Side-chain substitutions in a minibinder against Pantoea YcgZ

The target was the two-component-system connector protein YcgZ from Pantoea, possibly a single domain of it, with the sequence: MHNSGNRKPADRFRNHYASDEAEARAFNMGTVVYELIDSGTVISRKSVCCKLLARLERCESPEEEHLYFRMIRSLFGRH

The starting design was a helical minibinder of 86 residues: SEREELLEKLEELVEKAKEAAEAGDMEALLEVLEELEEVILELVPPEKREEIKKKFRKLREQLAEEGDPAFALEIIAAIIPVVAMQ

Predicted starting complex, target first:
Amino acid sequence: MHNSGNRKPADRFRNHYASDEAEARAFNMGTVVYELIDSGTVISRKSVCCKLLARLERCESPEEEHLYFRMIRSLFGRH
Amino acid sequence: SEREELLEKLEELVEKAKEAAEAGDMEALLEVLEELEEVILELVPPEKREEIKKKFRKLREQLAEEGDPAFALEIIAAIIPVVAMQ
């Protein structure tokens, strides 16, 4: 009976993403999508963007800020 | 080992979704989302099952209406790591 942590779920999926940046994007988008699903908010480009903007306002790391900004651009970059 | 089987299944779904998106095959992407829902339903308590089904039905309808394979792939690929945390 061992209480092993389940706090590193994405580590097992690193080989399935093209890059570390793609993995980080997918993981952060996942937590956004999960929040929307859990709150009952309809999932759309707009609602995802609103969540990312809220994170951008509260982030404390330049790396997180850059990531969220790129994710927002991707949603409205039309590709 | 049960967790390993879960992770293997999730890895298969990511690969299926990637291939479907490259082919522009929305029907295949929605099928992957359905398989993902089934995995999630086995992991959640019974009292949350109906809520999850409603949310995934809504999600499928929205993605089908948009008809955007790249967005559908992003959503599927985003949900999978969260499921793996459980």
């Amino acid at each position: 009976m061992h209480n092993s942590g389940n706090r590193k779920p994405a580590d097992r999926f690193r080989n399935h993403y093209a890059s570390d940046e793609a993995e980080a994007r997918a993981f952060n988008m996942g937590t956004v999508v999960y929040e929307l699903i859990d709150s009952g908010t309809v999932i759309s480009r707009k609602s995802v963007c609103c969540k990312l903007l809220a994170r951008l306002e509260r982030c404390e790391s330049p790396e997180e800020e850059h990531l969220y900004f790129r994710m927002i651009r991707s949603l409205f970059g039309r590709h | 080992s049960e967790r390993e089987e879960l992770l293997e299944k999730l890895e298969e779904l990511v690969e299926k979704a990637k291939e479907a998106a490259e082919a522009g095959d929305m029907e295949a992407l929605l099928e992957v989302l359905e398989e993902l829902e089934e995995v999630i339903l086995e992991l959640v308590p019974p009292e949350k099952r109906e809520e999850i089904k409603k949310k995934f039905r809504k999600l499928r309808e929205q993605l089908a209406e948009e008809g955007d394979p790249a967005f559908a792939l992003e959503i599927i690929a985003a949900i999978i790591p969260v499921v793996a945390m459980q």

The site on the target comprised helical residues from Pro9 to Tyr17 and from Glu23 to Ile37, a loop from Val42 to Ser44, and the helical residues Arg45, Val48, Ser74 and Leu75. Every structure and binding outcome described here was computed, and none was measured. All substitutions were in the binder, and each mutant was built on and compared with the best design up to that point, called the incumbent.

The first mutant, K55R, exchanged one positive side chain for another in helix 3. The starting design had no reliably modelled position on the target, so no partners could be assigned to Lys55. Evaluated against the target, the mutant showed a predicted loss in affinity. It could not be placed reliably either, which left the loss without a structural explanation, and Lys55 was retained.

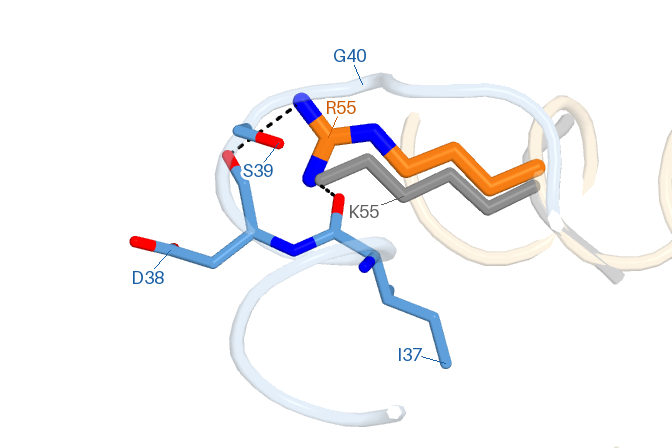
The K55R substitution near target Ile37, Asp38, Ser39 and Gly40, with the old side chain in gray, the new one in orange and target residues in blue. Each close-up shows one of several predicted models, with close polar atoms joined by dashes; the text counts only contacts that most of the models share.

I79G removed the side chain of Ile79 in helix 4, whose contacts were likewise unknown. In this mutant, the predicted association with the target was stronger than in the starting design, and it became the incumbent. The complex now had a defined arrangement, although Gly79 itself made no consistent contact with the target. Removing a bulky, branched group may have allowed the rest of helix 4 to settle against the target.

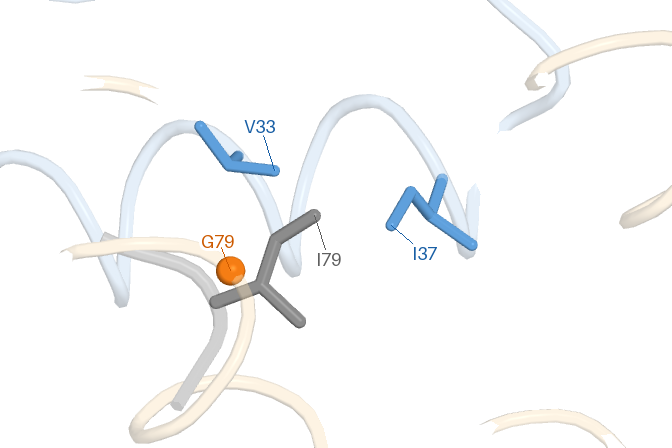
The I79G substitution near target Val33 and Ile37.

The binder was next altered by L10Y and K48F. Leu10 in helix 1 had grazed target Phe13, and Lys48 in helix 3 had formed a salt bridge with target Asp38. The modelled grip on the target loosened, and neither substitution was kept. The mutant had no dependable placement. Phenylalanine cannot pair with a carboxylate, and tyrosine may have been too large for position 10, but the two effects could not be separated.

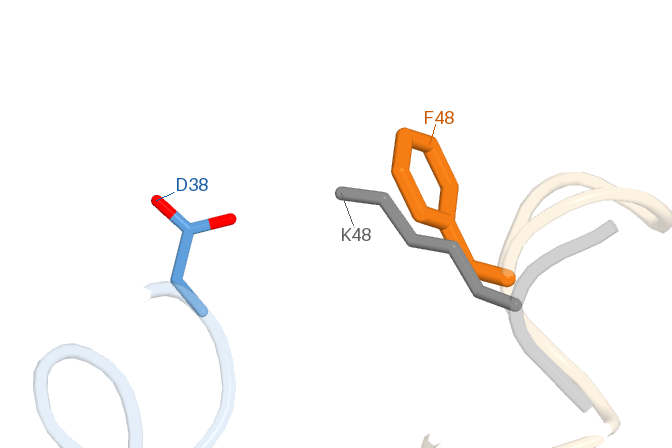
The K48F substitution with target Asp38.

I52G and F71A shortened two hydrophobic residues. Ile52 in helix 3 had rested against target Ile37, and Phe71 in helix 4 against target Ser44, Arg45 and Leu75. Given these substitutions, predicted binding dropped sharply, and the mutant was discarded. Its position on the target became uncertain. Both changes removed nonpolar surface from the interface, and a glycine may also have weakened helix 3.

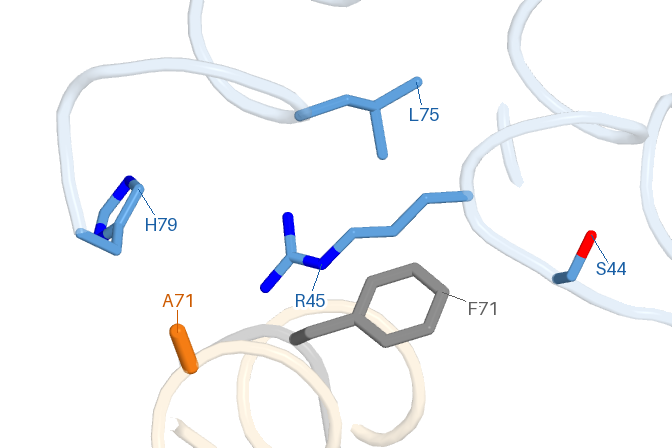
The F71A substitution, overlaid on the earlier design's pose, with target Ser44, Arg45, Leu75 and His79.

E74Y replaced a glutamate in helix 4 that had formed a salt bridge with target Arg25. The computed result was a loss in affinity, and Glu74 stayed. No reliable complex was obtained. The missing charge pair was one possible cause, but a large, rigid ring may simply have fitted poorly where a slender polar side chain had been.

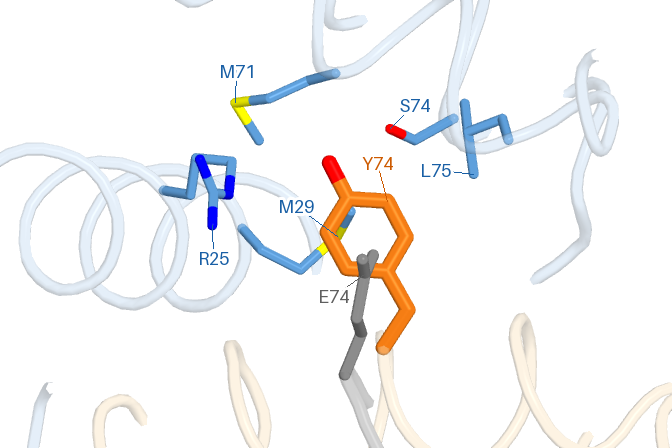
The E74Y substitution with target Arg25, Met29, Met71, Ser74 and Leu75.

E11D shortened Glu11 in helix 1, which had lain against target Phe13, while preserving its charge. The mutant was predicted to bind more weakly than the incumbent and was set aside. Asp11 formed a hydrogen bond with target His16, and binder Pro81 and Met85 gained contacts with target Ala26 and Tyr34, respectively. However, binder Lys18 lost its packing against His16, and binder Gln86 left Tyr34. With contacts both gained and lost, the reason for the decline was unclear.

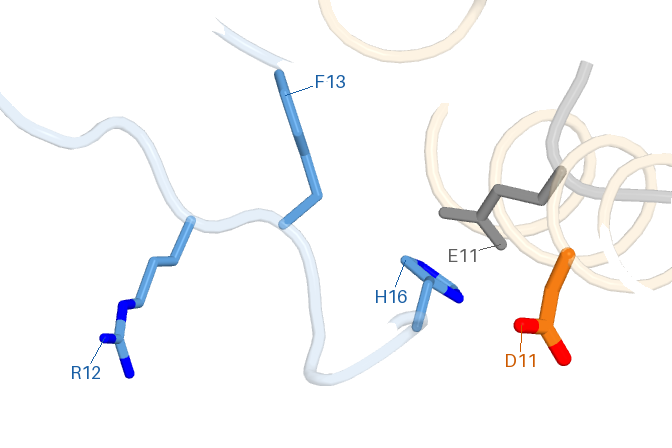
The E11D substitution with target Arg12, Phe13 and His16.

P81Y changed a proline in helix 4 that had touched target Phe27. The modelled grip tightened greatly, and this mutant became the incumbent. Tyr81 lay against target Tyr17, Glu23, Ala26 and Phe27, hydrogen-bonded to Glu23, and made a backbone hydrogen bond with Tyr17. The binder also shifted on the target. Its Glu4 and Leu7 reached target Pro9 and Ala10, and its Glu11 traded target Phe13 for a hydrogen bond with His16, while contacts with target Gly40 and Tyr34 were lost. Tyrosine probably suited this site because its ring could fill an aromatic-lined hollow while its hydroxyl could serve a carboxylate. Replacing proline may also have made the helix more regular.

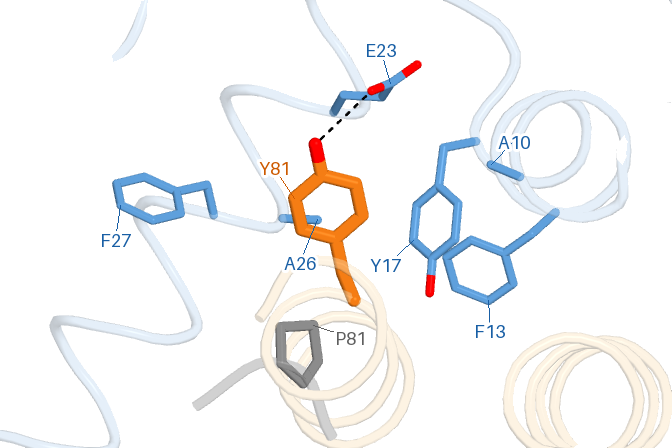
The P81Y substitution with target Ala10, Phe13, Tyr17, Glu23, Ala26 and Phe27.

E11T and E74Q neutralized two glutamates. In the incumbent, Glu11 had formed a salt bridge with target Arg12 and had both packed against and hydrogen-bonded to His16, while Glu74 had paired with target Arg25 and touched Met29. Predicted binding rose, and both substitutions were carried forward. Thr11 only brushed target Pro9, Arg12, Phe13 and His16, and Gln74 hydrogen-bonded to target Ser74. Binder Tyr81 gained target Phe13 but lost its backbone bond to Tyr17, and binder Met85 moved off target Phe13 and Arg14. Neither substitution could be credited alone, but the two salt bridges were evidently dispensable, perhaps because exposed charge pairs gain little over solvation by water.

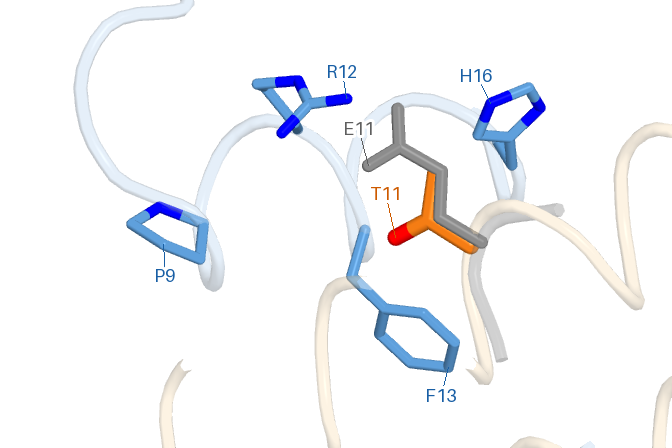
The E11T substitution with target Pro9, Arg12, Phe13 and His16.

L7F enlarged Leu7 in helix 1, which had been in contact with target Pro9, Ala10 and Phe13. The prediction showed essentially no change in affinity, and the incumbent stood. Phe7 met the same residues, while binder Tyr81 lost its contact with target Phe13. This nonpolar patch appeared to accept an aliphatic or an aromatic side chain about equally well.

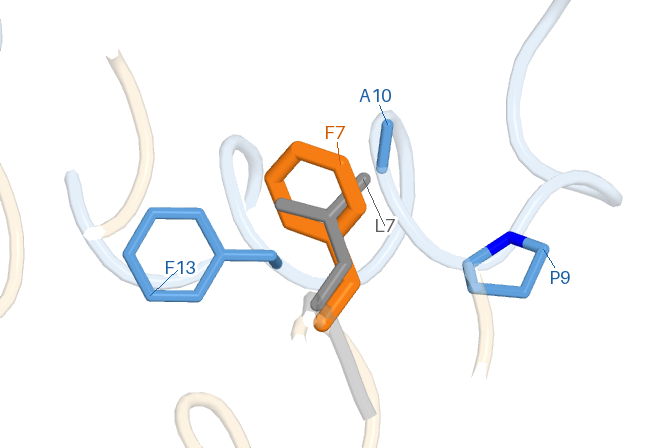
The L7F substitution with target Pro9, Ala10 and Phe13.

K58S was combined with Y81K. Lys58 in helix 3 had no persistent target partner, whereas Tyr81 had contacted target Phe13, Tyr17, Glu23, Ala26 and Phe27, with a hydrogen bond to Glu23. The predicted association was far weaker than in the incumbent, and the mutant was rejected. Ser58 also lacked a steady partner. Lys81 formed a salt bridge with Glu23 and kept the tyrosine's neighbours except Phe13, but binder Ile75 and Ala78 lost target Met29 and Ala26. Elsewhere, binder Met85 reached target Phe27, and target Asp38 gained a salt bridge with binder Lys55 along with a potentially repulsive approach by binder Glu51. Position 81 was the likelier source of the loss, since a flexible, charged chain is a poor replacement for a ring among aromatic residues, although K58S was not tested separately.

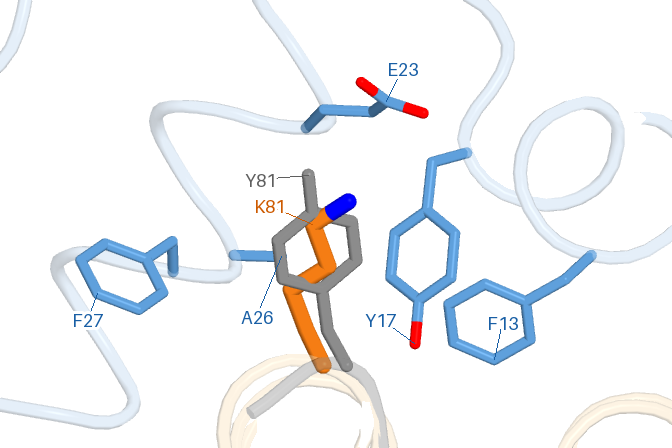
The Y81K substitution with target Phe13, Tyr17, Glu23, Ala26 and Phe27.

Helix 1 was then altered by T11E and V14A. Thr11 had made only glancing contacts with the target, and Val14 had sat against target His16 and Tyr17. The computed grip loosened considerably, and neither substitution was kept. Glu11 again touched and hydrogen-bonded to His16, but Ala14 made no lasting contact. Binder Leu7 and Tyr81 both lost target Phe13, and binder Lys18 lost a hydrogen bond to the His16 backbone. The valine may have helped seat helix 1, but the return of glutamate could also have contributed.

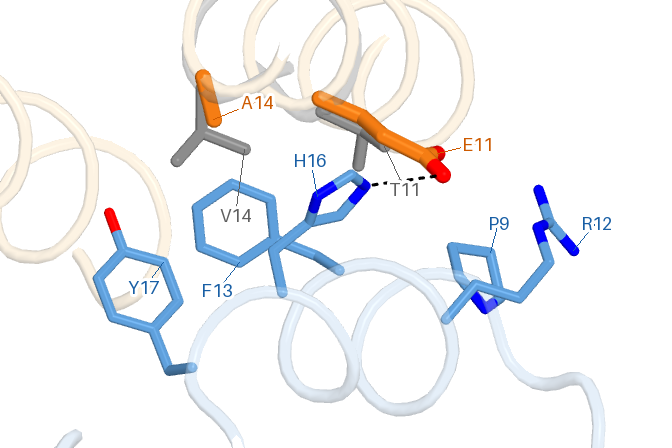
The T11E and V14A substitutions with target Pro9, Arg12, Phe13, His16 and Tyr17.

F71L replaced the ring of Phe71, which in this incumbent was surrounded by target Ile43, Ser44, Arg45, Val48 and Leu75. Predicted binding fell steeply, so Phe71 was retained. Leu71 reached only Ser44. Binder Gln62 lost its hydrogen bond to the target Ile43 backbone, Gln74 lost its bond to target Ser74, and Lys18 no longer packed against target His16. Because this substitution was made alone, it indicated that hydrophobicity was not sufficient here. The pocket apparently needed the reach and flat face of the ring.

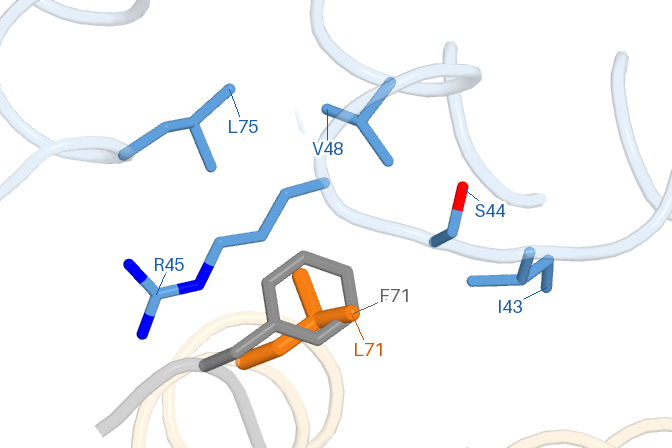
The F71L substitution with target Ile43, Ser44, Arg45, Val48 and Leu75.

Q74E and Y81N were both in helix 4. Gln74 had hydrogen-bonded to target Ser74, and Tyr81 had occupied the hollow between target Phe13, Tyr17 and Phe27. The mutant showed a large predicted loss in affinity and was discarded. Glu74 regained the salt bridge with target Arg25, and binder Met85 touched target Phe27, but Asn81 contacted only Ala26. Binder Leu7 and Ile75 lost target Phe13 and Met29, and binder Ala77 lost a backbone hydrogen bond with target Tyr17. A small amide probably left the hollow underfilled, though the share due to Q74E was unknown.

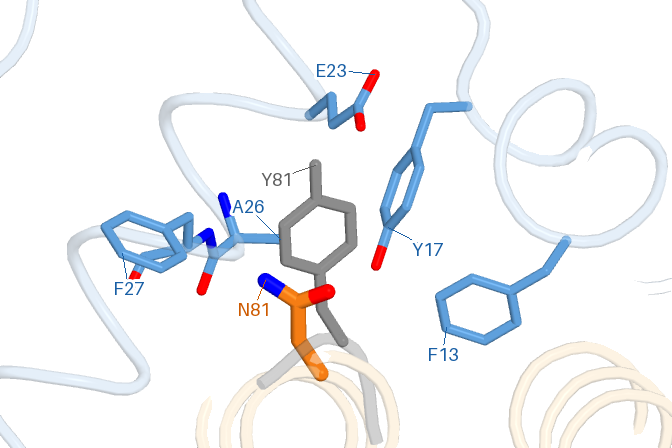
The Y81N substitution with target Phe13, Tyr17, Glu23, Ala26 and Phe27.

Q62M and F71I affected residues facing the target loop. Gln62 in helix 3 had touched target Val42 and Ile43 and hydrogen-bonded to the Ile43 backbone, and Phe71 had filled the adjacent pocket. The mutant was expected to bind far more weakly than the incumbent and was not kept. It could not be positioned with confidence. Methionine lacks the amide that made the backbone bond, and isoleucine, like leucine, presumably could not stand in for the ring. Either defect might have been enough.

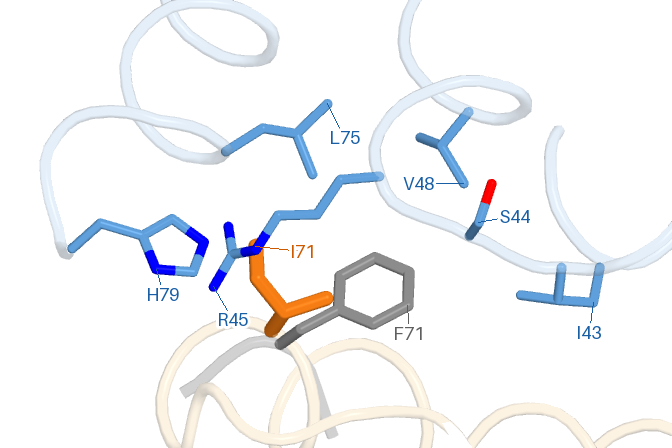
The F71I substitution, overlaid on the earlier design's pose, with target Ile43, Ser44, Arg45, Val48, Leu75 and His79.

E8M and L10I altered helix 1, where Glu8 had lightly contacted target Pro9 and Arg12, and Leu10 had lain against target Phe13. The predicted grip became much looser, and both original residues were retained. No trustworthy arrangement emerged, and the modest earlier contacts did not account for so large an effect. Branching close to the backbone at position 10 may have disturbed the helix or its fit against Phe13, but this was not isolated from E8M.

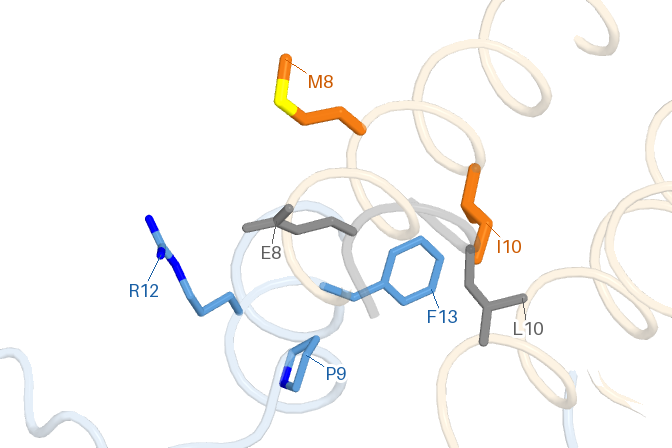
The E8M and L10I substitutions with target Pro9, Arg12 and Phe13.

L7F was then paired with K55N. Leu7 had covered target Pro9, Ala10 and Phe13, and Lys55 had leaned on target Ile37. With these substitutions, computed binding rose, and the mutant became the incumbent. Both new residues kept the partners of the old ones. Binder Met85 regained target Phe13 and Arg14, while binder Gln62 lost its packing against target Ile43. Since L7F alone had been neutral in the same background, the gain probably came from K55N or from the combination. A short, uncharged side chain may sit more comfortably beside Ile37, which would also fit the earlier result with arginine.

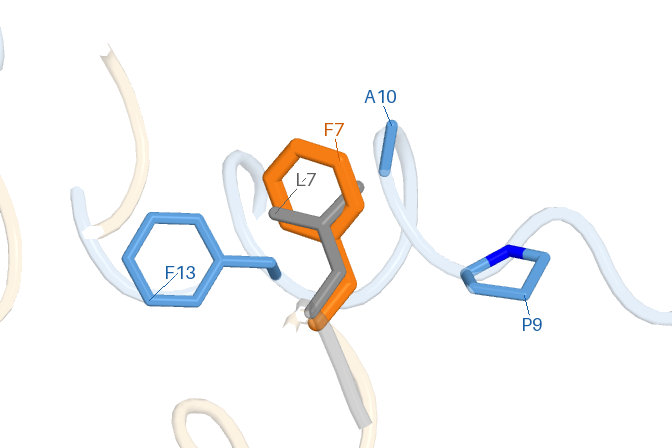
The L7F substitution with target Pro9, Ala10 and Phe13.

E66Q and D68L removed two negative charges. Glu66 in helix 3 and Asp68 in the following loop had each formed a salt bridge with target Arg45, and Glu66 had also touched target Ser44. The model returned a large loss in affinity, and the incumbent stood. The mutant no longer had a well-defined position on the target. Leaving Arg45 without either carboxylate was a plausible cause, although leucine may also have upset the binder's loop.

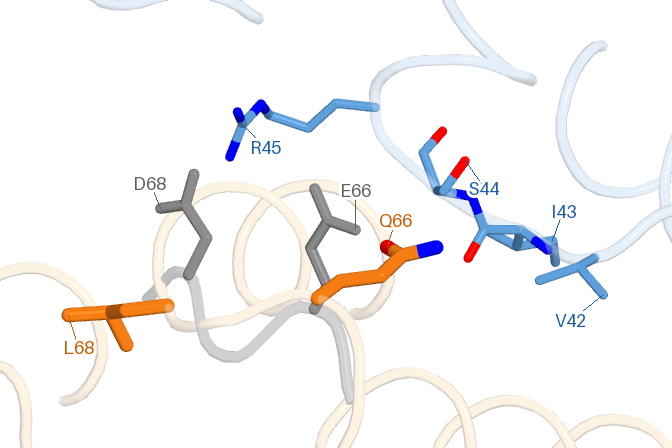
The E66Q and D68L substitutions, overlaid on the earlier design's pose, with target Val42, Ile43, Ser44 and Arg45.

The best design overall carried L7F, E11T, K55N, E74Q, I79G and P81Y. It was predicted to bind far better than the starting design, through a confidently modelled interface, and its sequence was: SEREELFEKLTELVEKAKEAAEAGDMEALLEVLEELEEVILELVPPEKREEIKKNFRKLREQLAEEGDPAFALQIIAAGIYVVAMQ

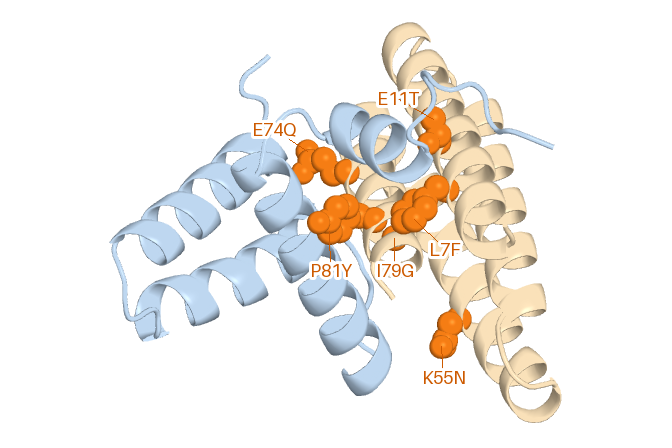
The final complex, with the target in pale blue, the binder in pale orange and the side chains that differ from the start as orange spheres.

Taken together, the predictions favored two aromatic anchors on binder helix 4. Tyr81 filled the hollow formed by target Phe13, Tyr17, Ala26 and Phe27 and hydrogen-bonded to Glu23, while Phe71 occupied the pocket of target Ile43, Ser44, Arg45, Val48 and Leu75. Between them, the favored design had Ile75 and Ala78 against target Met29, no side chain at position 79, and a neutral Gln74 bonded to target Ser74.

On helix 1, the predictions favored nonpolar residues around target Phe13 and Tyr17, namely leucine or phenylalanine at position 7, Leu10 and Val14, with binder Glu15 and Lys18 hydrogen-bonding to target His16. On helix 3 and the following loop, they favored Asn55 beside target Ile37, Gln62 bonded to the target Ile43 backbone, and the acidic Glu66 and Asp68 around target Arg45. Support for several of these preferences came only from paired substitutions. The changes to avoid, by the same predictions, were smaller or aliphatic residues at position 71, lysine or asparagine at 81, tyrosine at 74, aspartate at 11, and removal of both acids near Arg45. Salt bridges to target Arg12 and Arg25 appeared unnecessary, and new charge pairs did not compensate in mutants that had lost the ring at position 81.